Editing a nanobody against a Tsukamurella protein

The target is a mycothiol-dependent maleylpyruvate isomerase metal-binding domain-containing protein from Tsukamurella.

Target sequence: MTTSLWFDSIAADGARIAATDPAVLDRPVPSCPGWTVRDLVIHTGAANRWATMFLQAGPDSKERFAPDVSDAPDGAALLDWYSGVVAALLDELRAHDPDEPARAFIGRTRARFWMRRMTQEVSVHRWDLQNSLPGGAEPIDPAVAADGITELTQMQMPLIIGKQGLGDHLDGATIAVVATDTGDEWVLRLRKDGVDVLGGEDALAPADVTLRGTASDLELVLWRRLPVDTVDLRGERSILDGLLDTLVI

Starting nanobody, numbered sequentially along the chain: EVQLVESGGGLVQAGGFLRLSCELRGSDFDIYGAAWFRQAPGKEREFVAGMSHKAIYAEFVKGRFTISRDNAKSTVYLQMSSLKPEDTAIYFCARSLFPYSLRNPKSYYYWGRGTQVTVSS

The predicted pose of the binder on its target:
């Protein structure tokens, strides 16, 4: 995944969020229960600022901070506010070499962590917003969605499973995720306290459950935005259900 | 090593007040989402109050409790007033990076050990 794809995606989906009709700000967001569109926009802005703050603080900072969105205005002005927030995020992201050290909530990492993280944050919440509207949501860009599945397997799954654990019956179970539009494949081995991403010969054995679909549908199913029936599932559905019950955010 | 340290529990007469505190320790950054849950003997853990950019409350505590935060101290509070015997429970602080579902205990990855609140009639 190149930095231009990340930045272009943030710019495009950020512009879509900022172009929201203010009349819909009080509509509920089905994929984020209990949220209105207003809540979604403020949350996305908070996340964008948090990334900006981490990058500005630098890799060695010990400063403690949380995103401040008390300046978010009421009404239609919220959308101009968000446009400014995402523009500031892009300015910050573009100022960094993707390989340079950075600070994140997972510890010391590289600046590309935030470039990917913010691409996914803006893209998925753009989908959430559109999904709240009668016209429905455009899919997530296939390359962005595949990169999002990679991020999920490398960061969120290890983090969440490490904190929450998996049931004993899931230990050693394997899941294959196959993106039919991009050709990407992820083979996972579940553990009680983590997940391994299998490669090479280890990935050739048939998995206990296989998901096949577009990268966008697969990412959205894995984030419980779409029902499992959206994709082709073969094998032990209970393994996937156990994983999805753990991947709650 | 992230730790959530609750304090402020204790024994109080019905109609009284308590202020619970939850301090985040062992982290280089604040964890954005915060909530209080409670568990009475023989019952399941239930949502009390949660906060991200705004506060939300369980129906049973509306008007009596207020969640707030002091980011400078990395501390979240639950101000409890008009306490009733049925509020007797262990109160748990919970924090998360991505709490979309503020009411769902599975959305929280960091938990305190809890503080006992006992309300006598």
């Amino acid at each position: 995944m190149t930095t231009s794809l990340w930045f272009d995606s943030i710019a495009a989906d950020g512009a879509r969020i900022a172009a929201t009709d203010p009349a819909v700000l009080d509509r509920p967001v089905p994929s984020c229960p209990g949220w209105t569109v207003r809540d979604l926009v403020i949350h996305t802005g908070a996340a964008n600022r948090w990334a900006t703050m981490f990058l500005q603080a630098g890799p060695d900072s010990k400063e403690r901070f949380a995103p401040d969105v008390s300046d978010a205005p009421d009404g239609a002005a919220l959308l101009d506010w968000y446009s400014g927030v995402v523009a500031a995020l892009l300015d910050e992201l573009r100022a960094h070499d993707p390989d340079e050290p950075a600070r994140a909530f997972i510890g010391r990492t590289r600046a590309r962590f935030w470039m990917r993280r913010m691409t996914q944050e803006v893209s998925v919440h753009r989908w959430d917003l559109q999904n709240s509207l009668p016209g429905g949501a455009e899919p997530i860009d296939p390359a962005v969605a595949a990169d999002g599945i990679t991020e999920l397997t490398q960061m969120q799954m290890p983090l969440i499973i490490g904190k929450q654990g998996l049931g004993d019956h899931l230990d050693g179970a394997t899941i294959a995720v196959v993106a039919t539009d991009t050709g990407d494949e992820w083979v996972l081995r579940l553990r009680k306290d983590g997940v391994d991403v299998l490669g090479g010969e280890d990935a050739l054995a048939p998995a206990d459950v296989t998901l096949r679909g577009t990268a966008s549908d697969l990412e959205l199913v894995l984030w419980r935005r779409l029902p499992v029936d959206t994709v082709d599932l073969r094998g032990e559905r209970s393994i996937l259900d156990g994983l999805l019950d753990t991947l709650v955010i | 090593e992230v730790q959530l340290v609750e304090s402020g529990g204790g024994l109080v007469q019905a109609g009284g007040f308590l202020r619970l505190s939850c301090e985040l320790r062992g982290s280089d950054f604040d964890i954005y989402g915060a909530a209080w849950f409670r568990q009475a003997p023989g019952k399941e853990r239930e949502f009390v109050a949660g906060m991200s950019h705004k506060a939300i409350y369980a129906e049973f505590v509306k008007g009596r409790f207020t969640i707030s935060r002091d980011n400078a101290k990395s501390t979240v509070y639950l101000q409890m007033s008009s306490l009733k015997p049925e509020d007797t429970a262990i109160y748990f602080c919970a924090r998360s990076l991505f709490p979309y579902s503020l009411r769902n205990p599975k959305s929280y990855y960091y938990w305190g050990r809890g503080t006992q609140v006992t309300v006598s009639s």

All structures and outcomes here are computed predictions, and none was confirmed by experiment.

The first mutant carried H53F in CDR2, and predicted affinity was essentially unchanged. His53 had hydrogen-bonded to the target's Asp39 and rested against Ile42. Phenylalanine gave up the bond but also reached Trp35 and His43, so wider packing may have offset the loss. The starting design remained the baseline.

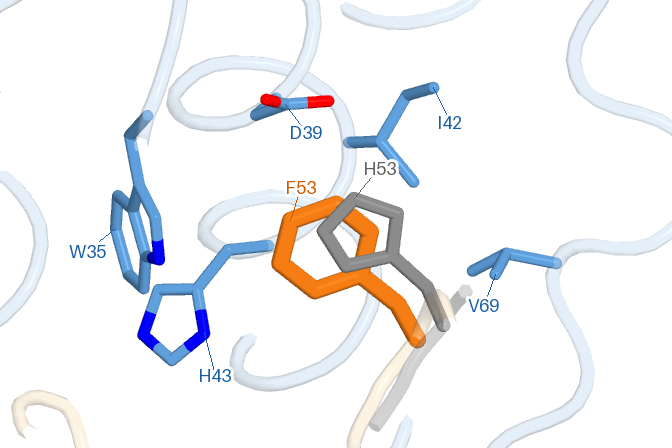
H53F, with the old side chain in gray, the new one in orange and target residues Trp35, Asp39, Ile42, His43 and Val69 in blue. Throughout, dashed lines are the polar contacts of just the one model drawn; the text counts only contacts that most of the models share.

With S27Q and F29I in CDR1 and K106Y and S107Y in CDR3, predicted affinity fell sharply. Phe29 had lain against the target's Phe54 and Phe105, while Lys106 and Ser107 had hydrogen-bonded to its Gln164 and Ile249. The mutant could not be placed reliably, so no single edit could be blamed.

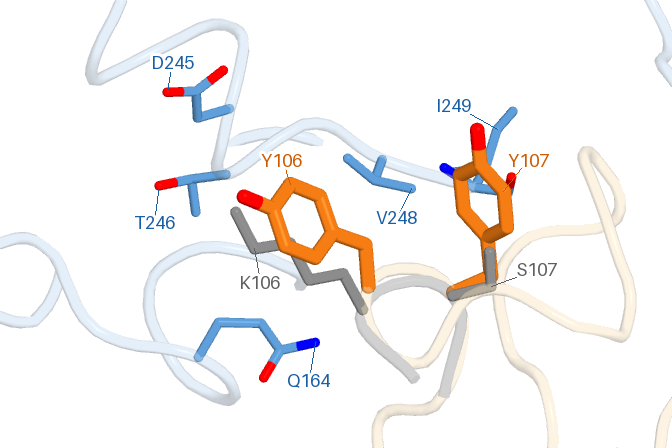
K106Y and S107Y, overlaid on the baseline's pose, near target Gln164, Asp245, Val248 and Ile249.

Combining S27G and F29L with the CDR3 edits F98L and Y108R also gave far lower predicted affinity. Three aromatic residues went at once, including Phe98, which had touched the target's Phe105 and Ile249. The binding pose was again too uncertain to interpret.

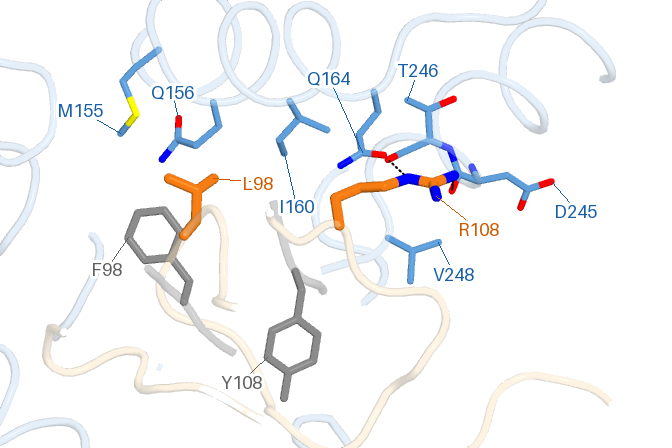
F98L and Y108R with target Met155, Gln156, Ile160, Gln164 and Val248.

F29L alone left predicted affinity about level, and the baseline stood. Leucine kept the contact with the target's Phe105 but lost Phe54. The binder's neighboring Asp30 took over that contact and formed a salt bridge with Arg103, which may have compensated. This edit by itself therefore did not explain the preceding drop.

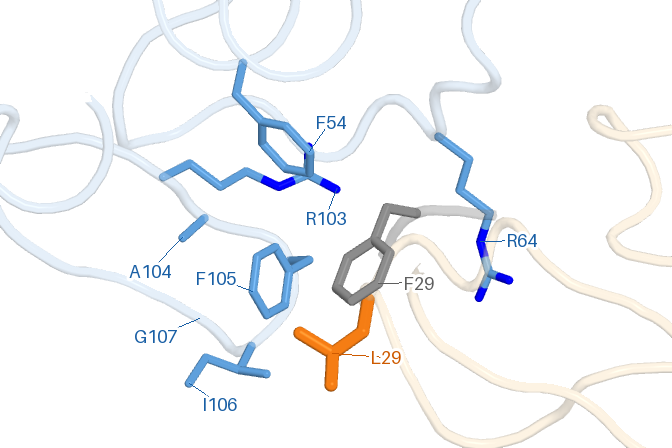
F29L beside target Phe54, Arg103 and Phe105.

Predicted affinity fell for the CDR3 mutant L97I, S101D, K106L and Y109L. Ile97 and Leu106 kept their predecessors' contacts, and Asp101 met the target's Pro33. Leu109 touched Leu159 and Ile160 but lost tyrosine's contacts with Lys163, Gln164 and the Val248 backbone. That was a plausible cost, though the edits were not separated.

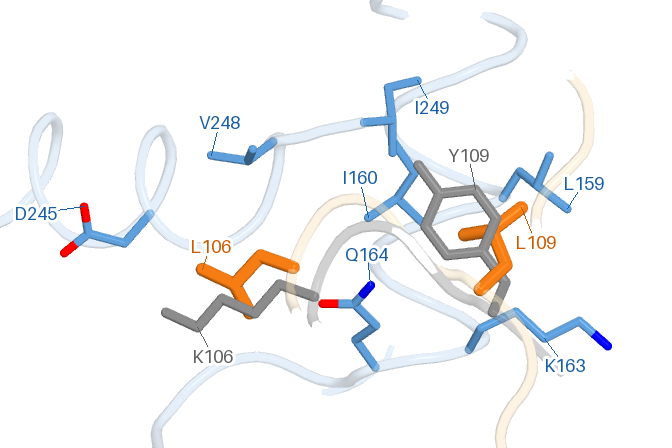
Y109L and K106L among target Leu159, Ile160, Lys163, Gln164 and Val248.

Y109F, which removed only a hydroxyl group, lowered predicted affinity too. The ring now lay against the target's Leu159, Ile160 and Ile249, without Lys163, Gln164 or the hydrogen bond to Val248. The binder's Ser107 also lost its bond to Ile249. Since the Val248 bond had vanished harmlessly in the H53F mutant, the broader rearrangement was the likelier cause.

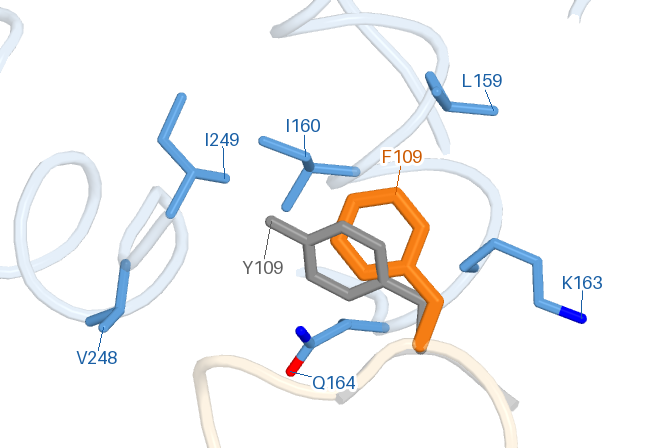
Y109F with target Leu159, Ile160, Lys163, Gln164, Val248 and Ile249.

With Y100R in CDR3, predicted affinity rose, and this mutant became the baseline. Tyr100 had sat among the target's Trp35, His43, His125 and Ile249. Arginine kept a backbone hydrogen bond to Trp35 and added bonds to the backbones of Ser31 and Trp223, while the binder's Phe98 gained contact with Ala46. Arginine's reach and multiple hydrogen-bond donors may have outweighed the repulsion expected from the target's nearby Arg224 and Arg225.

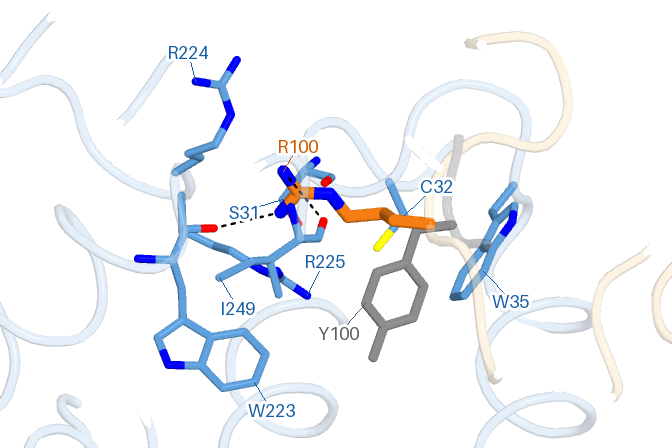
Y100R with target Ser31, Trp35, Trp223, Arg224, Arg225 and Ile249.

Adding Y32P in CDR1 together with H53F, L97F and F98G gave lower predicted affinity. In the baseline, Phe98 covered the target's His43, Ala46, Ala47 and Trp50, and glycine abandoned all four. Pro32 traded Ala46 and Pro67 for Trp50, Phe97 retained only Phe105, and Phe53 shifted toward Ala46 and Val69. Removing the ring at position 98 was a reasonable suspect, but was not isolated.

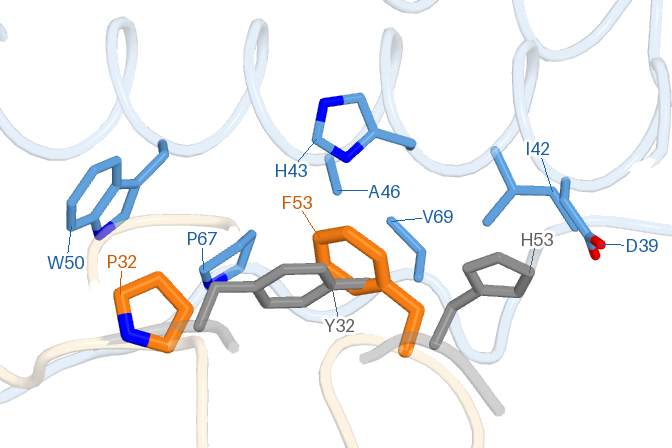
H53F and Y32P near target Asp39, His43, Ala46, Trp50, Pro67 and Val69.

Predicted affinity also fell with K106T. Lys106 had lain along the target's Val248 and hydrogen-bonded to Gln164 and the backbone of Asp245. Threonine only grazed residues 247 to 249, and new bonds elsewhere did not rescue the mutant. The short, branched side chain probably could not span this site.

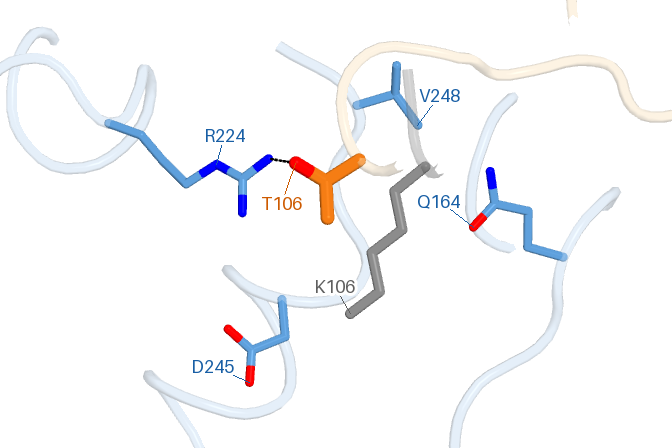
K106T with target Gln164, Arg224, Asp245 and Val248.

The mutant with H53F, L97F, S107A and Y108W had higher predicted affinity, and all four edits joined Y100R in the baseline. Phe53 again spread across the target's Trp35, Asp39, Ile42 and His43. Phe97 kept Phe105 and exchanged Trp50 for Leu159. Positions 107 and 108 had been making little contact, but Ala107 now nestled against Ile249 and Trp108 made a backbone hydrogen bond to Gln164. Better nonpolar packing may have helped, although credit belonged to the set, and H53F alone had earlier been neutral.

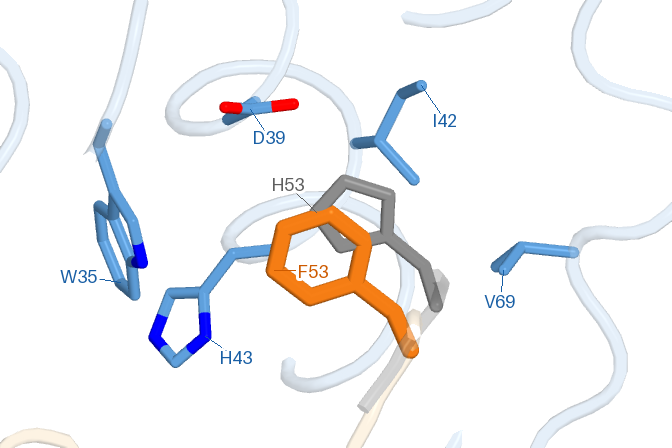
H53F against target Trp35, Asp39, Ile42 and His43.

R100M, N104F, A107L and Y109F, all in CDR3, produced a steep fall in predicted affinity. Arg100, which by now rested on the target's Trp35 and Ile249, gave way to a methionine touching only His125. Phe104 lost asparagine's contact with Val248, and the binder's unedited Ser101 lost its hydrogen bonds to Ile249. Leu107 and Phe109 stayed engaged, suggesting that the trouble lay around positions 100 to 104. Extra hydrophobicity alone did not improve this loop.

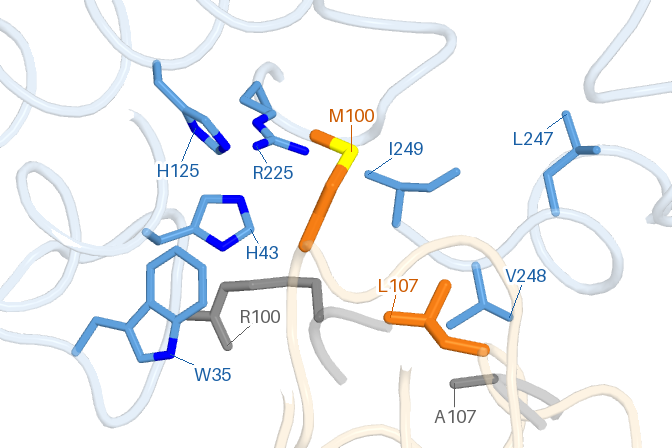
R100M and A107L with target Trp35, His125, Val248 and Ile249.

Predicted affinity was much lower with D28Y, F29W and Y32S in CDR1 plus F97N. Tyr28 touched the target's Arg64 but forfeited aspartate's salt bridge to Lys62 and backbone bond to Arg103. Trp29, though larger than phenylalanine, lost Phe54 and Ala104. Ser32 hardly reached Pro67, and Asn97 lost Leu159. Every edited position gave something up, so the cost may have been shared.

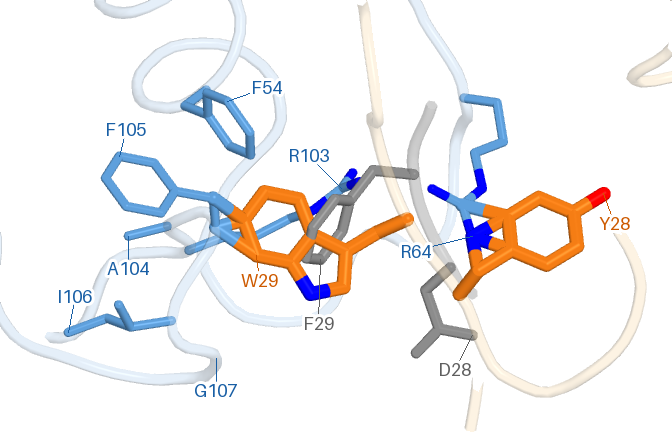
F29W and D28Y near target Phe54, Arg64, Arg103 and Phe105.

Under S27D, F29G, F53V and F98T, predicted affinity fell. Asp27 lost serine's backbone bond to the target's Arg64, and the Asp28 salt bridge to Lys62 disappeared. Gly29 scarcely touched the target, Val53 kept only Ile42, and Thr98 kept only Trp50. The smaller residues probably left bare much of the surface that three rings had covered.

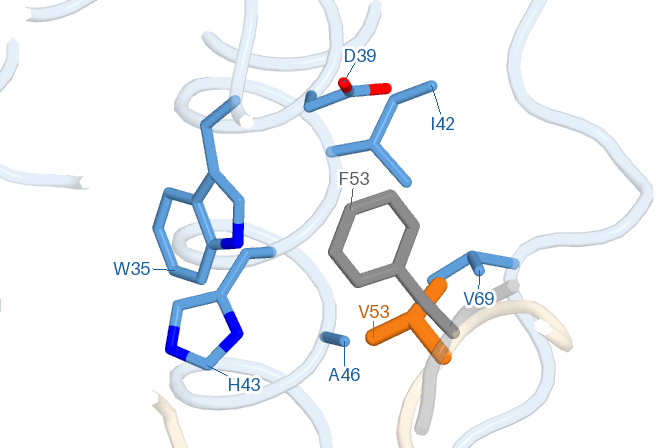
F53V with target Trp35, Asp39, Ile42 and His43.

F98D by itself lowered predicted affinity. The phenylalanine's contacts with the target's His43, Ala46, Ala47 and Trp50 were lost, and aspartate sat close to the like-charged Glu121. Lost packing and repulsion probably both contributed, consistent with the declines whenever this ring was replaced.

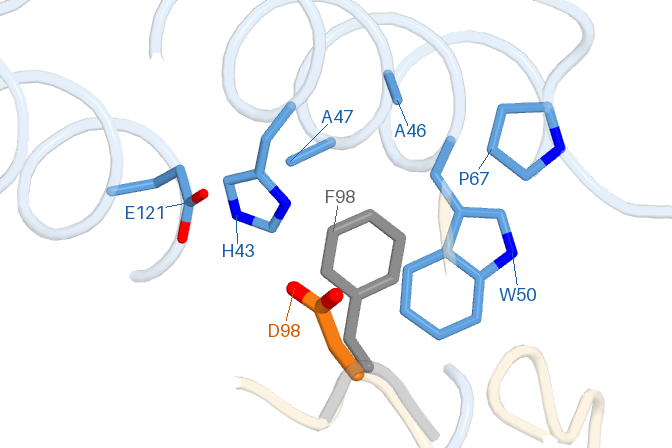
F98D with target His43, Ala46, Ala47, Trp50 and Glu121.

The best design overall carried H53F, L97F, Y100R, S107A and Y108W. Its predicted affinity was far higher than that of the starting nanobody, and its interface was modelled with confidence.

Final sequence: EVQLVESGGGLVQAGGFLRLSCELRGSDFDIYGAAWFRQAPGKEREFVAGMSFKAIYAEFVKGRFTISRDNAKSTVYLQMSSLKPEDTAIYFCARSFFPRSLRNPKAWYYWGRGTQVTVSS

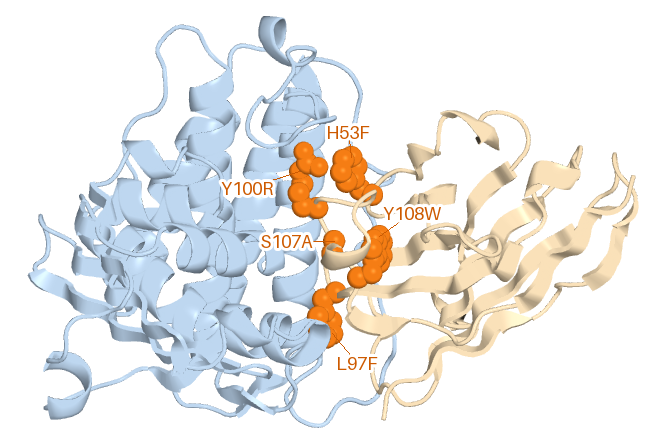
The whole final complex, with the target in pale blue, the binder in pale orange and the changed side chains as orange spheres.

The predictions favor a binder whose CDR3 carries much of the interface. Single edits support phenylalanine at 98 against the target helix bearing Ala46 and Trp50, arginine at 100 near Trp35 and Ile249, lysine at 106 along Val248, and tyrosine at 109 beside Ile160 and Lys163. Phe97, Ala107 and Trp108 are favored only as a group with Phe53, a position where histidine did about as well in isolation.

In CDR1, the predictions favor a hydrophobic residue at 29, phenylalanine or leucine, against the target's Phe105. Less certainly, they favor keeping Asp28 opposite Lys62 and Tyr32 against Pro67. They disfavor a negative charge at 98, a short side chain at 106, loss of the hydroxyl at 109, and replacing several interface aromatics with small or polar residues at once.